Engineer: The target is an Acinetobacter glycoside hydrolase family 19 catalytic domain-containing protein: MALSKAGFDHVRDKLFKGKLKQTHVNNINAILLAVNKYKVTDLQQVAYILATAYHETNATMEPVREAYWLSEAWRKKNLRYWPWYGRGHVQLTWQVNYERADQKLRLGGKLIKNPDLAMQSTISAEILVLGSKEGWFTNKKLDDFINLQKTDYEGARRIINGTDKAKLVAGYAAIFEDALEK

The starting nanobody, numbered sequentially, is: QVQLVESGGGLVQPGGSLRLSCAASGFTSDNYVVAWFRQAPGKEREGVSWLTISNDDTTYVDSVKDRFTISRHNANNTVYLQMNMLKPEDTAIYYCAANDISTDESLRHPELYWGQGTQVTVSS

Computed backbone of the complex, before any changes:
């Protein structure tokens, strides 16, 4: 699975205000590499994965640290799940989710020892893709909403336990679907 | 609309002091953090110090701890950065920034308000 030049032109115009940065391209490709690695072949499922990353990264497509503009001392004082605060394309949060990601990606405890590994684009993309496919975050998975019988982009928001902005993210998914078909 | 205006930059010798001001207006509550960032030539913008408006809690990066002090005047939302024992490596454009911290949305999808910046140059 790859995005063609016409596909990149489509998302540039529809989602990136006519300008596509190299970091947008690199992170879209990192997510698609993870899609291929974990054999997510349903184009609509891939579109939803990309839409989730677009929304959760505030359109940057880069892995994001929760409260990134504040200090680490601030995060330690104010976030009750510290040091397991939101990181990456999917905003991986809570110790139990970091432990599951470490185990499922076979990282040998490295993610627990250094949670900042969730900020690396490859690891972040794999957490997003495999976690969505297998339902790590809420026990809801891509196949529950997006399969041969239905495409429920709004309902798919429950995969990451986000109930807000379901229509907005569904709109992003429709745009990524069109881009993938080009 | 939140607006931030910095002042107080200038040229100073090593070991000198400067006091930066950030005149802030348009806060809709006391759930804001006001921060100082700086950008040295050829480098990325980096955070320096943070002040939480509601309780005056402060934090600093290690490189400025014990030399810089962030504070504010209670009668208005003017935020200060007192910079002592200045070094050539403190040379940068200093920016005031702010955002709301009261919701998960503002922490995960912040849209920071920025001032125009004020130049600080530390040289002989």
């Amino acid at each position: 699975m790859a995005l063609s030049k016409a596909g990149f032109d489509h998302v540039r115009d529809k989602l990136f205000k006519g300008k596509l940065k190299q970091t947008h391209v690199n992170n879209i490709n990192a997510i698609l590499l993870a899609v291929n690695k974990y054999k997510v072949t349903d184009l609509q499922q891939v579109a939803y994965i990309l839409a989730t990353a677009y929304h959760e990264t505030n359109a940057t497509m880069e892995p994001v640290r929760e409260a990134y503009w504040l200090s680490e001392a601030w995060r330690k004082k104010n976030l009750r799940y510290w040091p397991w605060y939101g990181r990456g394309h999917v905003q991986l949060t809570w110790q139990v989710n970091y432990e599951r990601a470490d185990q499922k990606l076979r990282l040998g405890g490295k993610l627990i020892k250094n949670p900042d590994l969730a900020m690396q684009s490859t690891i972040s993309a794999e957490i997003l893709v495999l976690g969505s496919k297998e339902g790590w975050f809420t026990n809801k998975k891509l196949d529950d909403f997006i399969n041969l019988q239905k495409t429920d982009y709004e309902g798919a928001r429950r995969i990451i336990n986000g109930t807000d902005k379901a229509k907005l993210v569904a709109g992003y998914a429709a745009i990524f679907e069109d881009a993938l078909e080009k | 609309q939140v607006q931030l205006v910095e002042s107080g930059g200038g040229l100073v010798q090593p070991g000198g002091s400067l006091r930066l001001s950030c005149a802030a207006s348009g806060f809709t509550s006391d759930n804001y953090v006001v921060a100082w960032f700086r950008q040295a030539p050829g480098k990325e913008r980096e955070g320096v110090s943070w002040l939480t408006i509601s309780n005056d809690d402060t934090t600093y990066v290690d490189s400025v701890k014990d030399r810089f002090t962030i504070s504010r005047h209670n009668a208005n939302n003017t935020v200060y950065l007192q910079m002592n024992m200045l070094k050539p490596e403190d040379t940068a454009i200093y920016y005031c920034a702010a955002n709301d911290i009261s919701t998960d949305e503002s922490l995960r999808h912040p849209e920071l308000y920025w001032g125009q910046g004020t130049q600080v140059t530390v040289s002989s």

Analyst: Every structure and effect on binding here is a computational prediction, not a measurement.

Engineer: Binder L107, in CDR3, makes a backbone-to-backbone hydrogen bond with target A67 and rests against target W74. With L107->M, would binding suffer?

Analyst: Yes, it is predicted to suffer, so the starting design remains the incumbent. Methionine keeps both contacts and reaches target L79. Binder H109 gains a hydrogen bond to target E56, but binder T59 loses one to target S71. The longer, more flexible chain may unsettle the fit.

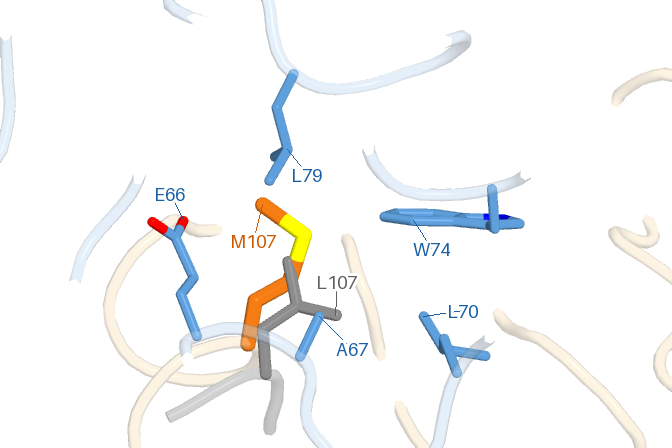
L107->M near target A67, W74 and L79, with the old side chain gray, the new one orange and target residues blue. Dashes in these pictures mark polar contacts in a single prediction; the discussion ignores those that don't recur across predictions.

Engineer: Binder V33, in CDR1, touches target W69 and L70. Does V33->I raise binding?

Analyst: It doesn't; predicted binding falls sharply, and valine stays. Isoleucine also reaches target W74, while binder I101 loses contact with that ring. The extra methyl group may crowd its neighbor.

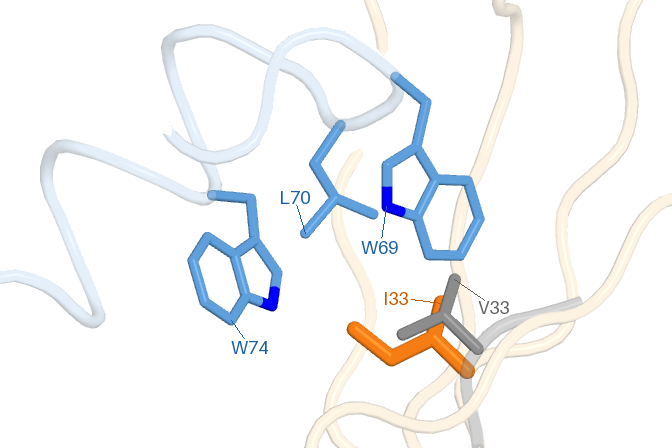
V33->I beside target W69, L70 and W74.

Engineer: Binder N99, in CDR3, lies against target W69. Is N99->M likely to harm binding?

Analyst: Yes, it is predicted to be harmful and is dropped. Methionine still meets target W69, but binder V33 no longer does, and binder T59 loses its bond to target S71. There may be too little room for a longer chain.

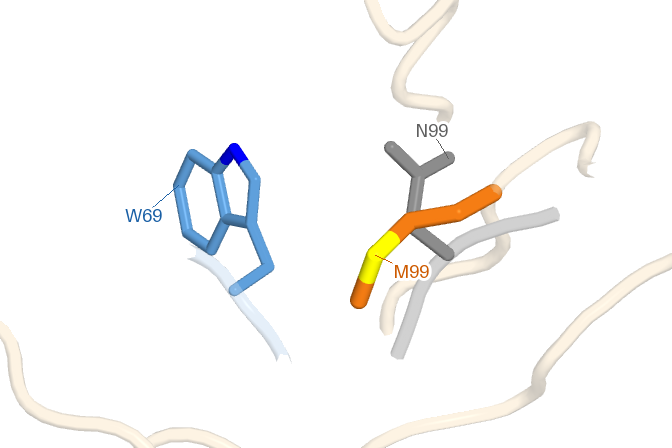
N99->M beside target W69.

Engineer: At that same contact with target W69, estimate whether N99->G improves, impairs or maintains binding.

Analyst: It improves predicted binding, giving a new incumbent. Glycine only grazes target W69, and binder H109 loses its hydrogen bond to the target H55 backbone. Those contacts don't explain the gain, though removing the side chain may relieve crowding or backbone strain.

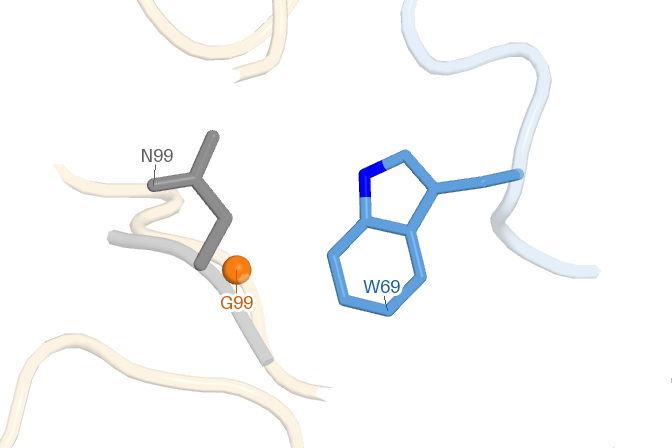
N99->G beside target W69.

Engineer: Binder L112, in CDR3, also leans on target W69. What is the expected effect of L112->A?

Analyst: It is expected to diminish binding greatly, so leucine stays. The nanobody can no longer be placed reliably on the target. Alanine is probably too short to cover the tryptophan's nonpolar surface.

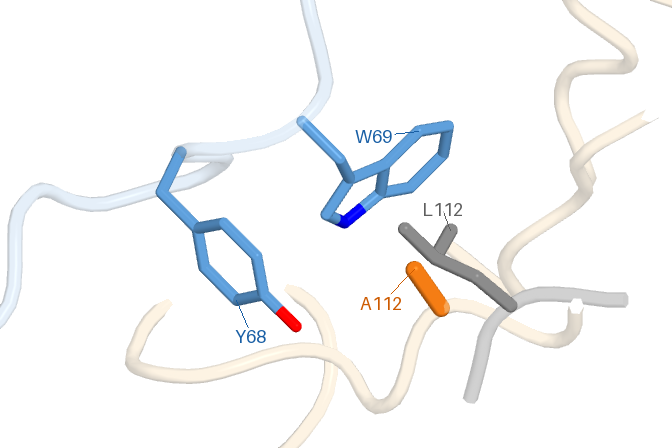
L112->A with target Y68 and W69.

Engineer: Binder W50, in CDR2, hydrogen-bonds to the target W69 backbone and covers target L70 and S71. Would binding suffer with W50->T?

Analyst: Yes, modelled binding suffers, and the incumbent stands. Threonine just brushes target L70 and W74, and binder T59 loses its bond to target S71. Binder V33 and A35 pick up target W74 and W69, respectively, but apparently cannot make up for the broad indole ring and its hydrogen bond.

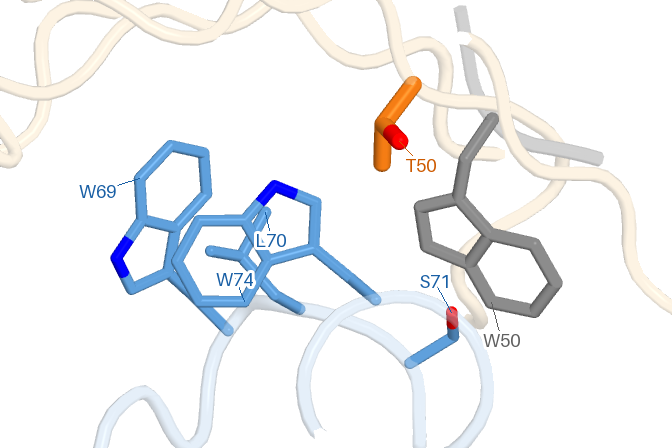
W50->T near target W69, L70, S71 and W74.

Engineer: This step combines W50->L, D57->R and G99->D. Binder W50 holds target W69 through S71, binder D57 in CDR2 forms a salt bridge with target K77, and binder G99 skims target W69. Does the combination raise binding?

Analyst: It doesn't; it lowers computed binding steeply, and none is kept. The nanobody sits differently: its L50 meets target Y68 and W69, its R57 touches target H55 and pairs with target E56, and its D99 hydrogen-bonds to target Y68. Reversing the charge facing target K77 could disfavor the original arrangement, but the substitutions' effects can't be separated.

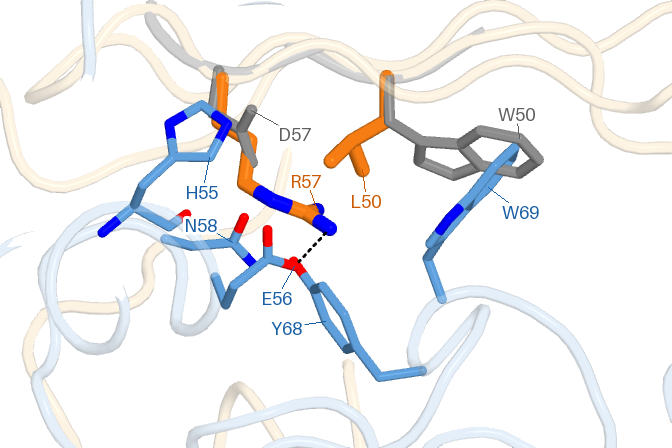
D57->R and W50->L near target H55, E56, Y68 and W69, with the old binder laid onto the new pose.

Engineer: In the binder's CDR3, G99 grazes target W69, I101 touches target W74, and T103 has no lasting partner. Are G99->S, I101->V and T103->N together likely to be harmful?

Analyst: No, they are predicted to be about neutral, and the incumbent is unchanged. Serine contacts target W69 and valine keeps target W74, while asparagine finds no steady partner. Binder T52 gains a hydrogen bond to target W74, but binder D57 loses its packing against target K77. Gains and losses may cancel.

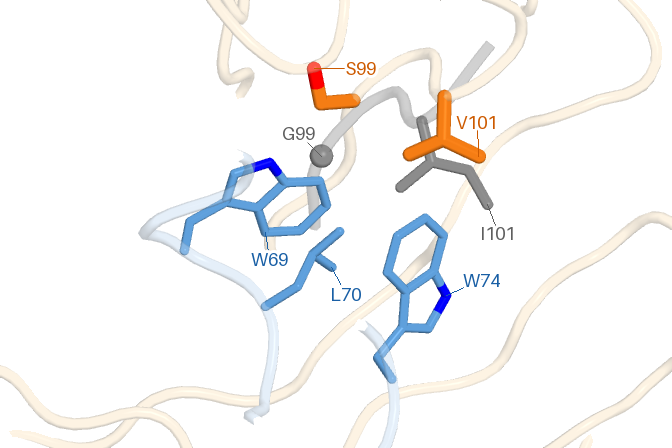
I101->V and G99->S near target W69, L70 and W74.

Engineer: Binder T59, in CDR2, hydrogen-bonds to target S71 and touches target A73, while binder W50 and G99 border target W69. Estimate how W50->Q, T59->I and G99->A together affect binding.

Analyst: They severely impair predicted binding and are discarded. No dependable arrangement emerges, so there are no contacts to interpret. Replacing both hydrogen-bonding CDR2 side chains is a plausible cause, though no single substitution can be blamed.

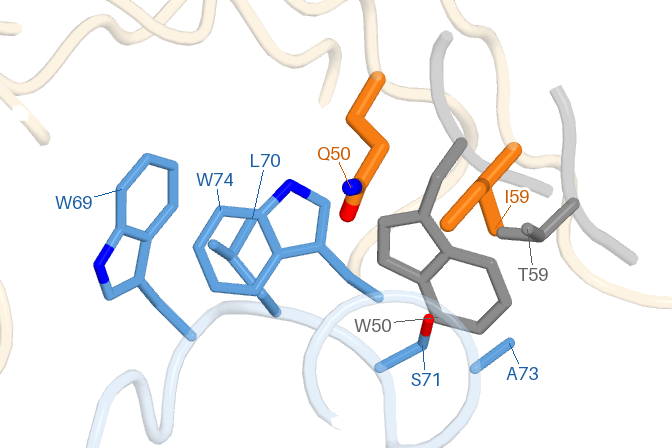
W50->Q and T59->I with target W69, L70, S71 and A73.

Engineer: Binder P110, in CDR3, nestles against target Y68 and W69. What effect is expected from P110->M?

Analyst: Much weaker binding is expected, so proline stays. Methionine keeps target Y68 but loses W69. Binder H109 regains its bond to the target H55 backbone, yet binder T59 leaves target S71 and A73, and binder D57 loses its packing against target K77. Proline's rigid ring may set the shape of this loop.

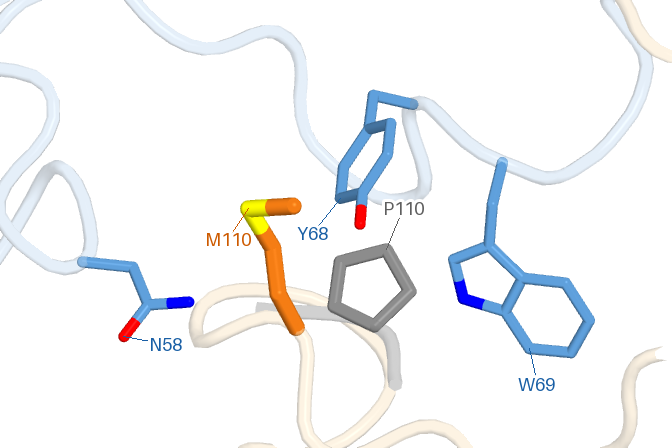
P110->M near target N58, Y68 and W69.

Engineer: If P110->Y put an aromatic ring beside target Y68 and W69 instead, would binding suffer?

Analyst: Yes, heavily in the prediction, and the incumbent holds. Tyrosine touches and hydrogen-bonds to target Y68, binder W50 gains packing against target W69, and binder H109 again bonds to target H55. Like methionine, though, tyrosine gives up target W69, suggesting that compact proline fits this aromatic pair better.

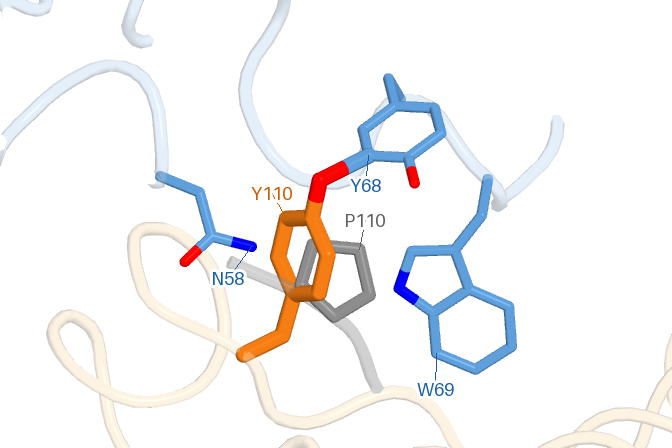
P110->Y near target N58, Y68 and W69.

Engineer: Binder I101 sits against target W74. Say whether I101->R raises binding.

Analyst: It doesn't; modelled binding drops greatly, and arginine is rejected. It still touches target W74, and binder A35 and W50 gain packing against target W69, so contacts alone don't explain the drop. A long, charged chain may be costly in this nonpolar patch.

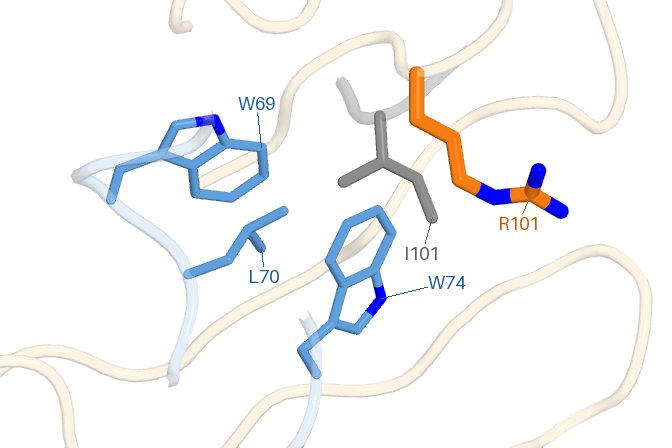
I101->R beside target W69, L70 and W74.

Engineer: Is I101->V alone, shortening that contact residue beside target W74, likely to be harmful?

Analyst: No, it is predicted to be beneficial and joins G99 in the incumbent. Valine keeps target W74, which now also touches binder V33 and hydrogen-bonds to binder T52. The smaller side chain probably lets the ring settle among these neighbors.

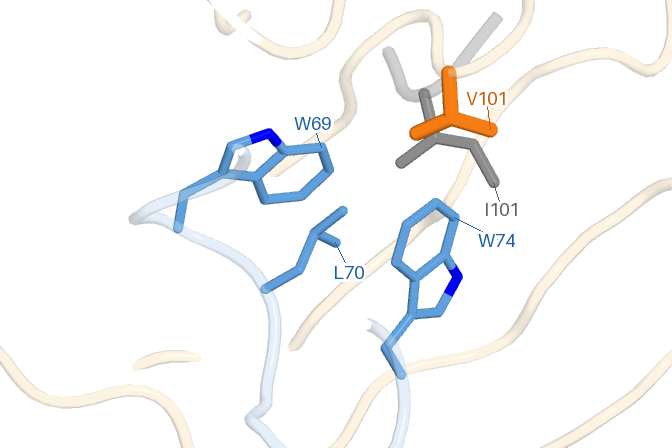
I101->V beside target W69, L70 and W74.

Engineer: Binder W50 still bonds to the target W69 backbone and covers target L70 and S71. Does W50->S improve, impair or maintain binding?

Analyst: It greatly impairs computed binding, so tryptophan stays. Serine scarcely reaches target L70 and W74. Hydrogen bonds disappear between binder T59 and target S71, and from binder R108 and H109 to target N58. As with threonine, a small polar group probably leaves a gap.

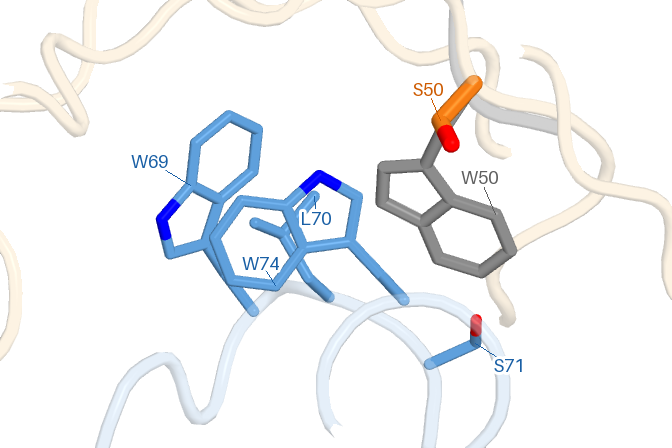
W50->S near target W69, L70, S71 and W74.

Engineer: Binder T58, in CDR2, has no steady contact; binder D104, in CDR3, lies near the similarly negative target E66; and binder L112 rests on target W69. What is expected from T58->A, D104->V and L112->I together?

Analyst: They are expected to enhance binding, and all enter the incumbent. Alanine has no steady partner, valine lightly brushes target E66 and Y81, and isoleucine preserves the target W69 contact. Binder R108 also gains contact with target Q91. Relief of charge repulsion is plausible, but no variant isolates it.

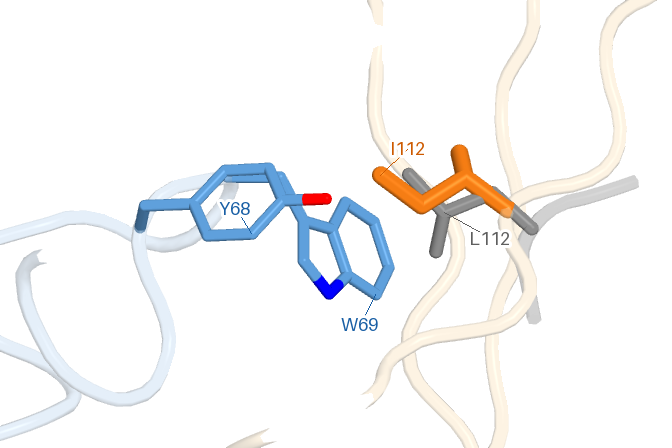
L112->I beside target Y68 and W69.

Engineer: Binder L107 touches target A67 and W74, and shares a backbone hydrogen bond with the former. Would binding suffer with L107->N?

Analyst: Yes, a large loss is predicted, and leucine stays. Asparagine makes no lasting target contact. Binder V101, V104 and E105 now meet target W69, W74 and L79, respectively, while binder V33 and T52 lose target W74 and binder T59 loses its bond to target S71. Leucine's nonpolar shape probably anchors the loop.

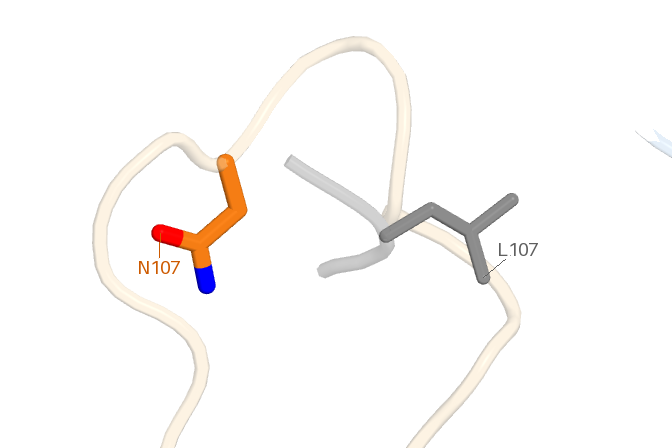
L107->N with the old binder laid onto the new pose and no target residue close enough to be drawn.

Engineer: Which design is best overall?

Analyst: The incumbent carrying T58->A, N99->G, I101->V, D104->V and L112->I has a confidently modelled interface and is predicted to bind far better than the start: QVQLVESGGGLVQPGGSLRLSCAASGFTSDNYVVAWFRQAPGKEREGVSWLTISNDDATYVDSVKDRFTISRHNANNTVYLQMNMLKPEDTAIYYCAAGDVSTVESLRHPEIYWGQGTQVTVSS

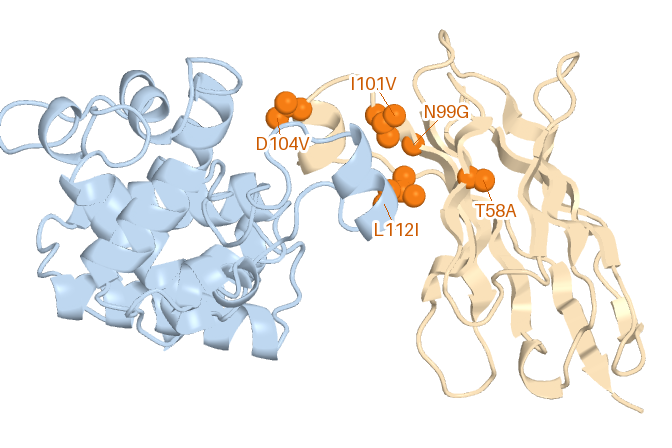
The final complex, with the target pale blue, the binder pale orange and side chains that differ from the start as orange spheres.

Engineer: What does this target want from a binder?

Analyst: The predictions favor a snug nonpolar fit around target W69 and W74. Binder V33, framework F37, P110 and a branched residue at 112, leucine or isoleucine, surround the first, with glycine favored at 99. Binder V33, V101 and L107 meet the second, with a hydrogen bond from binder T52. Binder W50 supplies both a broad ring and a hydrogen bond to the target backbone.

Around that core, the favored design keeps salt bridges from binder D57 to target K77 and binder R108 to target E66, plus hydrogen bonds from binder T59 to target S71 and binder H109 to target N58, though no step changes these residues singly. An uncharged binder residue at 104 may help near target E66.

On the binder, the predictions disfavor extra bulk at 33, 99 or 101, small polar residues at 50, alanine at 112, and either replacement tried for L107 or P110, even when the substitution adds new contacts.